Researcher: The target is a glyoxalase-like domain-containing protein from a Gemmatimonadota bacterium.

Target sequence: MDHLVFAAPDLDEGVRHIETHLGIATSPGGRHAGYGTKNRLVGLGPKSYMEVVGVDLDQPEPSRARWFGLDTLNAPRLVTWCVAVSDLNDLIVRAKLVGLDLGESKKGSRRREGGALLEWQMTDPWAERAGGIIPFFIDWGDTDHPGISLPCFSSFRGIRAEHPDPDRVKQWCMALELDIEVSRGDHARLVATLQTPNGLVEIS

Starting nanobody, numbered sequentially along the chain: QLQLVESGGGLVQAGGSMRLSCAASRNVIIISAGWHRQAPGKQRELVAKIMPFVTLYADSVKGRFTISRDNTKNTVYLQMNSLKVEDTAVYYCAALIDGSREIYWGQGTQVTVSS

Co-folded model of the target and the binder:
């Protein structure tokens, strides 16, 4: 698990919620230029974090709807997650063989507060992935992982999902070697469990 | 092809009020929308955004501007009160339509605030 994506169209609201629920302060994140989003970060270890992502009013509207459904989201929630891989193109090919189209690889970037530019390669974050239960995948290349410089007062303990068609989603998770339990539910839903200063908490 | 058409701009004295409208050219469901403005020599800035359950305002207009949406008329509004000379700009609407991943833009309407 590389990172969790908690989406809140009003970023300040989402940040207050997360800080209160976990009993922590979030760290500065950055801006995703051209995507109309910005974030704040929660360290979960040297190679793991959670982002709280929202609409960046200081950017023009992007040419397409914002990633993570931010323009249409009905409440702040855990919308998806991300897994690091060493060979992104091999992963995309393997997913296609089991009927999962992760799209073409894309370059991502974020400018930190302070001006430093982070760059990576990723699967297409707009690809259909069982409502976000299937993660998007990232290759950091030579970029230092964001988690290295984050204060770490919480840790990731596990993730589970609910889905209307859990057997198909389980097949994809097994094929992609994902450590996630999938059960039947009315809607696609993710639940992460974190050890925090407020004890063991669930994020969804 | 879908078009967004702004109207309601013009000349107004400082302290006055003005209401902008942004109408879709056909029957659509507007999921989210925003008003942007661009003053001469400046970058376009988002001043108000309405989403299904959240409305956001830039600090420079908070308390003075109100965005609203009427899907029975396929229209988005910007009510601008207590107008200032620094509100002078071309105002553009942008909208996300149900069933589309693209953001549609209007061509803009001029608002001029005189002292």
């Amino acid at each position: 698990m590389d990172h969790l994506v908690f989406a809140a169209p009003d970023l300040d609201e989402g940040v207050r919620h997360i800080e209160t629920h976990l009993g922590i302060a979030t760290s500065p994140g950055g801006r995703h230029a051209g995507y109309g989003t910005k974030n704040r970060l929660v360290g979960l270890g040297p190679k793991s974090y959670m982002e709280v992502v929202g609409v960046d009013l200081d950017q023009p509207e992007p040419s397409r709807a914002r990633w993570f459904g931010l323009d249409t989201l009905n409440a702040p929630r855990l919308v998806t997650w991300c897994v690091a891989v060493s060979d992104l193109n091999d992963l995309i090919v393997r997913a296609k063989l089991v009927g999962l189209d992760l799209g073409e690889s894309k370059k991502g970037s974020r400018r930190r507060e302070g001006g430093a530019l982070l760059e990576w390669q990723m699967t297409d974050p707009w690809a259909e992935r069982a409502g976000g239960i299937i993660p998007f995948f990232i290759d950091w290349g030579d970029t230092d992982h964001p988690g290295i410089s984050l204060p770490c007062f919480s840790s990731f303990r596990g993730i589970r999902a609910e889905h209307p068609d859990p057997d198909r989603v389980k097949q994809w998770c097994m094929a992609l070697e994902l450590d996630i339990e999938v059960s039947r539910g009315d809607h696609a839903r993710l639940v992460a469990t974190l050890q925090t200063p407020n004890g063991l908490v669930e994020i969804s | 092809q879908l078009q967004l058409v702004e109207s309601g701009g013009g000349l107004v004295q400082a302290g006055g009020s003005m209401r902008l409208s942004c109408a879709a050219s056909r029957n659509v469901i507007i999921i989210s929308a925003g008003w942007h403005r661009q003053a001469p020599g400046k970058q376009r800035e988002l001043v108000a955004k309405i989403m299904p359950f959240v409305t956001l305002y830039a600090d420079s207009v908070k308390g003075r501007f109100t965005i609203s949406r009427d899907n029975t008329k396929n229209t988005v509004y910007l009510q601008m009160n207590s107008l200032k000379v620094e509100d002078t700009a071309v105002y553009y609407c942008a909208a996300l339509i149900d069933g589309s991943r693209e953001i549609y833009w209007g061509q803009g309407t001029q608002v001029t605030v005189s002292s």

Modeller: Every structure and outcome here is a computed prediction, with no measurement behind it.

Researcher: What does V54I, in the binder's CDR2, do?

Modeller: It is expected to hurt, so the starting design remains the baseline. V54 rests against the target's P9, whereas isoleucine only grazes P9, D10 and E13. The extra carbon seems to trade one snug fit for several loose ones.

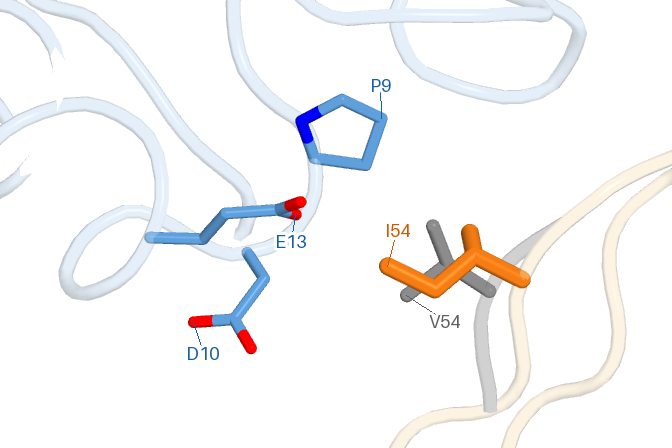
V54I beside target P9, D10 and E13, with the old side chain gray, the new one orange and target residues blue. In every panel, a dashed line is a polar contact in that particular model; a bond that most other predictions lack is treated as absent in the text.

Researcher: What about R101D, in CDR3?

Modeller: This design is predicted to bind more tightly and becomes the baseline. The binder's R101 puts a positive charge next to the target's R64. Aspartate forms a salt bridge with that arginine and keeps the main-chain hydrogen bond to target A65. Turning repulsion into attraction is the likely reason for the gain.

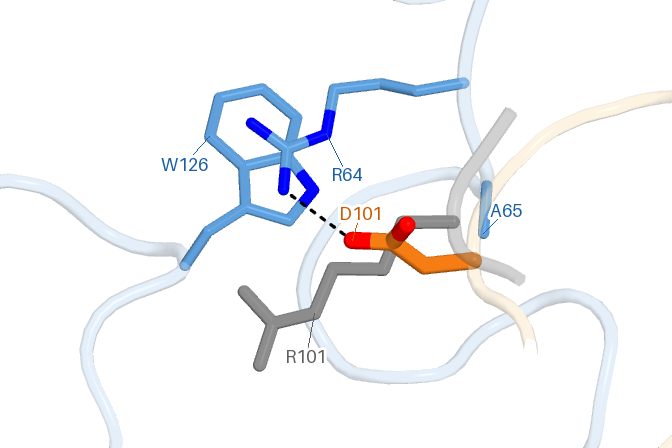
R101D with target R64, A65 and W126.

Researcher: How does I103S, in the same loop, compare?

Modeller: It ranks far worse, and I103 stays. Isoleucine lies against target S63 and R64. Serine loses that packing, although it hydrogen bonds to the backbone of target P62 and has a main-chain bond with S63. Binder H36 and A94 gain contacts with target E61, but binder M51, P52 and F53 lose theirs with target V55, L73 and P9, respectively. Hydrogen bonds apparently cannot replace nonpolar bulk here.

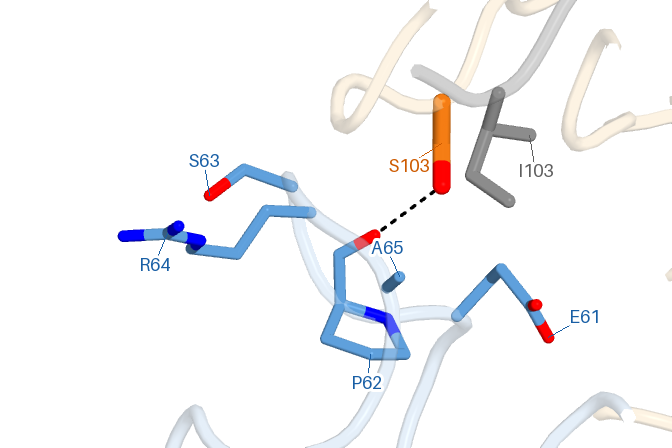
I103S against the target stretch from E61 to A65.

Researcher: And L56I, in CDR2?

Modeller: Predicted affinity is much lower, so leucine is kept. Binder L56 nestles among target D10, V55 and L57. With isoleucine, the complex cannot be placed reliably, leaving no new contacts to interpret. The two side chains are equal in size, which suggests that this spot is sensitive to where the chain branches.

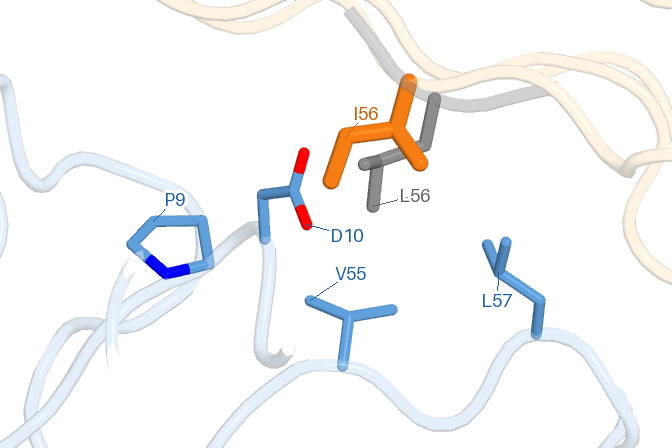
L56I with target P9, D10, V55 and L57.

Researcher: What happens with K49Q, also in CDR2?

Modeller: It scores far below the baseline and is dropped. Binder K49 forms salt bridges with target E61 and D71, despite lying near the positive R66. The glutamine design has no dependable predicted arrangement. A neutral amide cannot form those bridges, and they probably matter more than any repulsion from R66.

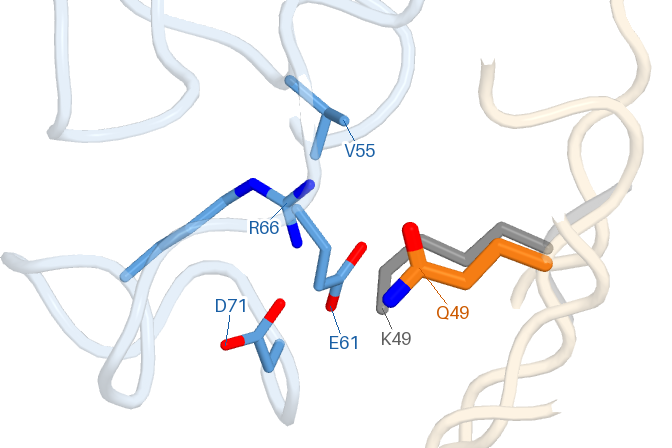
K49Q with target V55, E61, R66 and D71.

Researcher: How does F53P fare in that loop?

Modeller: It is predicted to bind far more weakly, so F53 stays. The ring covers target P9, L73, N74, A75 and P76, of which proline reaches only N74. The binder's neighbouring P52 also comes away from target T72 and L73. Lost surface is a likely cause, and consecutive prolines may distort the loop as well.

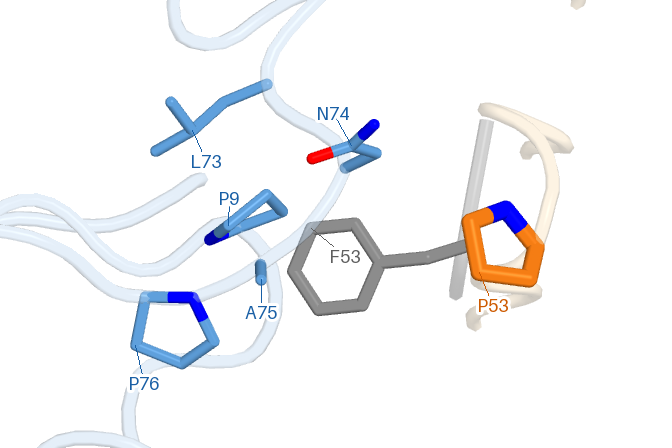
F53P beside target P9 and L73 to P76.

Researcher: What about M51Q, just along CDR2?

Modeller: That is expected to hurt badly, and methionine is retained. Binder M51 fits against target P9, V55 and D71. Glutamine gives up V55 and hydrogen bonds to the backbone of target L70 and L73. Binder S32 and L56 pick up contacts, but K49 loses its bridge to target E61, and P52 leaves target T72 and L73. The polar group may satisfy itself at its neighbours' expense.

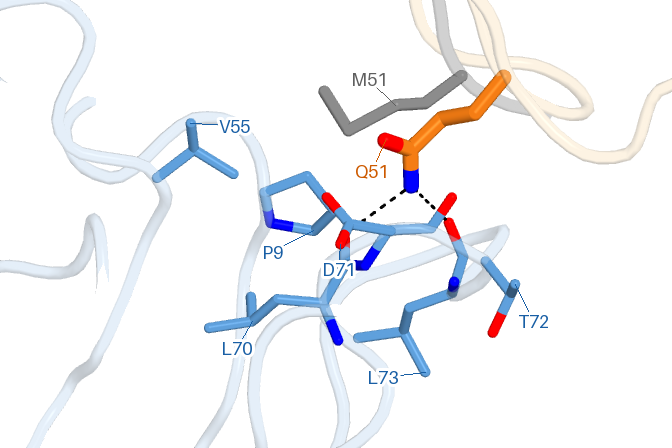
M51Q with target P9, V55 and L70 to L73.

Researcher: Back in CDR3, what does I103V do?

Modeller: It ranks about level with the baseline, which keeps I103. Like isoleucine, valine sits against target S63 and R64, and it has a main-chain hydrogen bond with S63. Removing one carbon seems tolerable while the side chain stays nonpolar and preserves that packing.

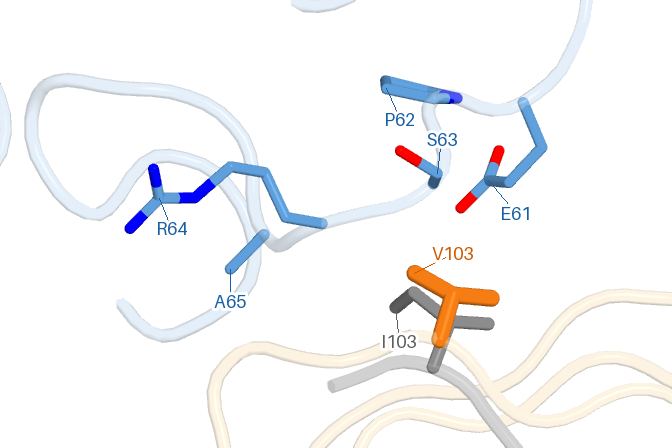
I103V alongside target E61 to A65.

Researcher: And I103D?

Modeller: Predicted affinity falls sharply, and the change is set aside. Where isoleucine contacts target S63 and R64, aspartate yields no trustworthy model of the complex. An acid near target R64 is favored at binder position 101, but position 103 appears to need nonpolar surface, which aspartate and serine both lack.

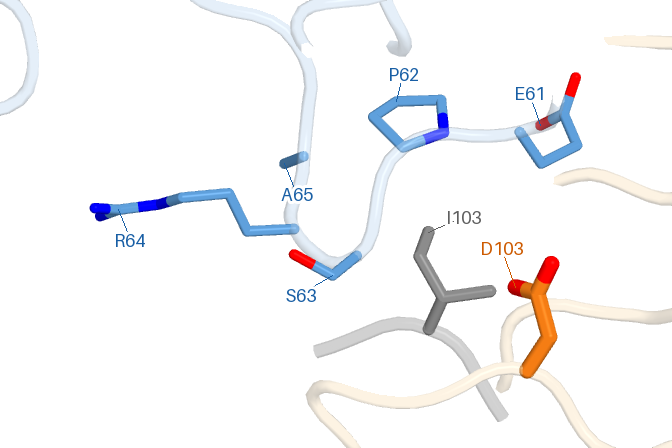
I103D alongside target E61 to A65.

Researcher: What comes of A58V, at the end of CDR2?

Modeller: It scores above the baseline and is carried forward with R101D. Alanine and valine both make only glancing contact with target L57, so the contacts do not explain the improvement.

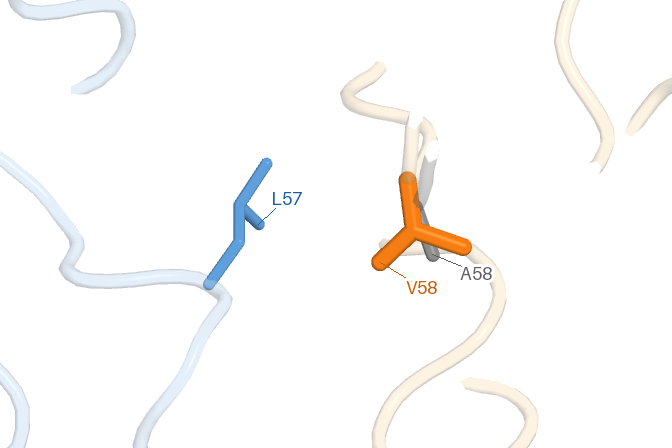
A58V near target L57.

Researcher: How does M51R do on that background?

Modeller: It ranks far worse, so M51 remains. Methionine touches target P9, V55 and D71, while the arginine design gives no reliable binding geometry. Although target D71 offers an opposite charge, P9 and V55 are nonpolar. Taken with M51Q, this suggests that the site prefers a hydrophobic side chain.

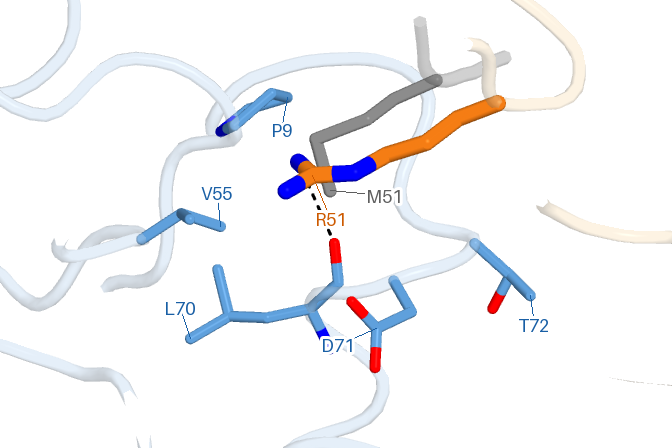
M51R with target P9, V55, L70, D71 and T72.

Researcher: What is the effect of Y57T, in CDR2?

Modeller: Predicted affinity is essentially unchanged, and the baseline keeps tyrosine. Either residue merely brushes the target's L57, so the binder's aromatic ring probably contributes little to this interface.

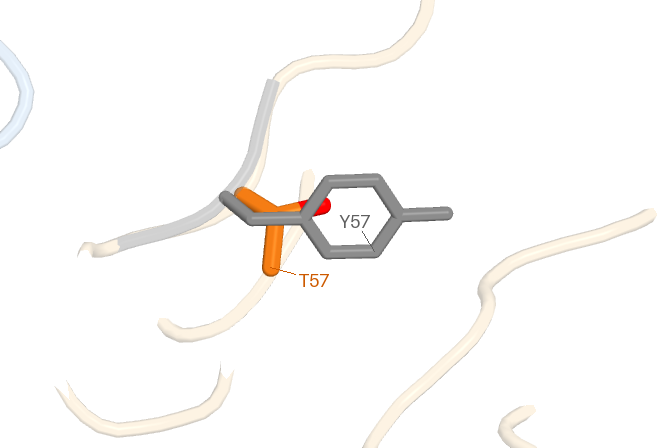
Y57T, with no target residue close enough to be drawn.

Researcher: Over in CDR1, what about S32H?

Modeller: This design is predicted to bind much more weakly and is not kept. Binder S32 lightly touches target D71. Histidine presses against that aspartate, and binder K49 loses its salt bridge to it. The larger side chain may be crowding out an interaction more valuable than its own.

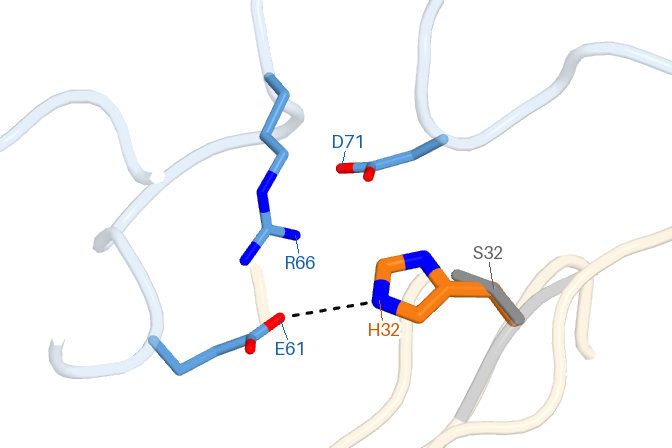
S32H with target E61, R66 and D71.

Researcher: How does F53L, in CDR2, compare?

Modeller: It scores below the baseline, so phenylalanine stays. Leucine still reaches target P9, N74, A75 and P76, but both it and binder P52 lose target L73, while binder S32 gains packing against target D71. Leucine seems to replace more of the ring's surface than proline does, without covering the whole patch.

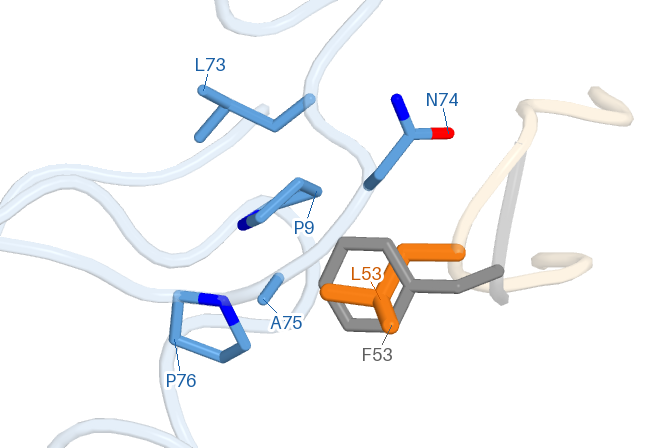
F53L beside target P9 and L73 to P76.

Researcher: And Y57H?

Modeller: It is expected neither to help nor to hurt, leaving the baseline as it is. Histidine, like tyrosine, only skims target L57. As with threonine, the result points to a tolerant position at the edge of the interface.

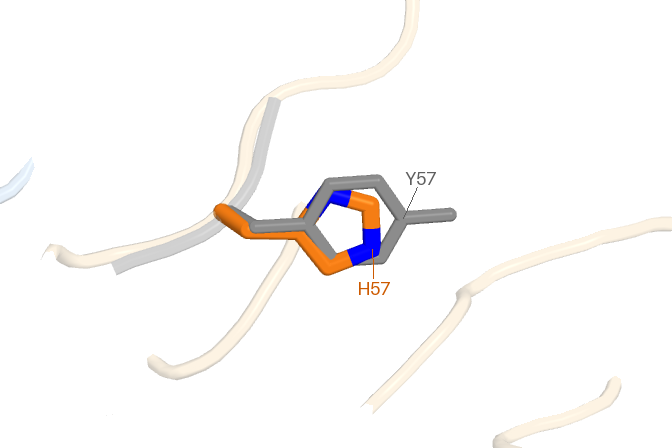
Y57H, with no target residue near enough to appear.

Researcher: What does P52G do to CDR2?

Modeller: Predicted affinity is far lower, and proline is retained. Binder P52 lies against target T72 and L73, whereas glycine has just faint contact with D71 and N74. Glycine removes the ring and frees the backbone, so it may cost both packing and the loop shape that positions binder M51 and F53.

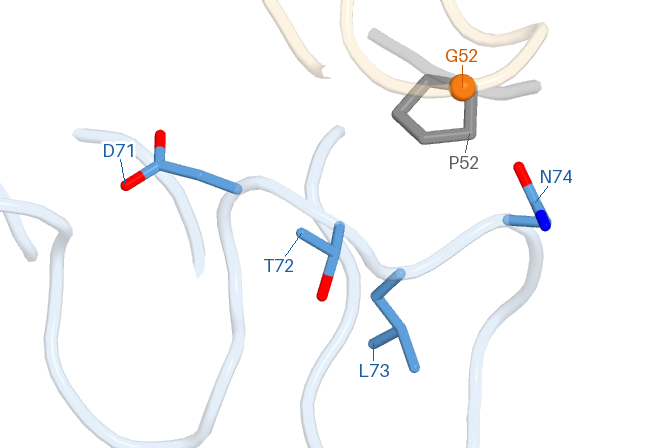
P52G with target D71, T72, L73 and N74.

Researcher: What about I103W, in CDR3?

Modeller: It ranks better and becomes the baseline. Isoleucine contacts target S63 and R64, while tryptophan gives up S63, keeps R64 and extends to E61 and D71. Binder S32 also gains a hydrogen bond to the backbone of target D71. Charged side chains have carbon stems that a broad ring can lie against, so wider packing plausibly explains the gain. That would also fit valine holding level while serine and aspartate rank far worse.

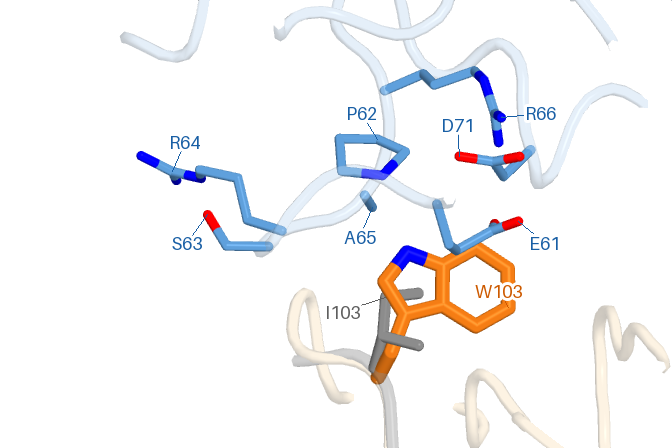
I103W with target E61 to R66 and D71.

Researcher: Which design is best overall?

Modeller: The one carrying A58V/R101D/I103W, which is predicted to bind far more tightly than the start and has a confidently modelled interface.

Its sequence is: QLQLVESGGGLVQAGGSMRLSCAASRNVIIISAGWHRQAPGKQRELVAKIMPFVTLYVDSVKGRFTISRDNTKNTVYLQMNSLKVEDTAVYYCAALIDGSDEWYWGQGTQVTVSS

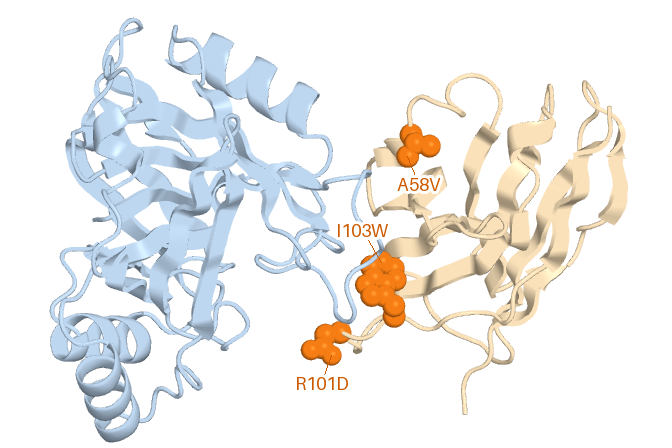
The whole final complex, with the target pale blue, the binder pale orange and the side chains of A58V/R101D/I103W as orange spheres.

Researcher: What does this target want from a binder?

Modeller: The predictions favor close nonpolar packing against a site made mostly of loops. In the binder's CDR2, that means a flexible hydrophobic M51 against target P9, V55 and D71, a rigid P52 against target T72 to N74, an aromatic F53 across target P9 and L73 to P76, and leucine at 56 against target D10, V55 and L57. In CDR3, position 103 needs nonpolar surface, with tryptophan ranking best of those tried.

They also favor matched charges: binder K49 between target E61 and D71, and binder D101 beside target R64. Valine is preferred to isoleucine at binder position 54 and, for unclear reasons, to alanine at 58, while 57 accepts threonine or histidine.

The predictions argue against polar or charged replacements at binder positions 51 and 103, removing the rings at 52 and 53, shifting the branch at 56, neutralizing 49 or placing a positive charge at 101. They also favor keeping 32 small, since the contact histidine adds there comes with the loss of a neighbouring salt bridge.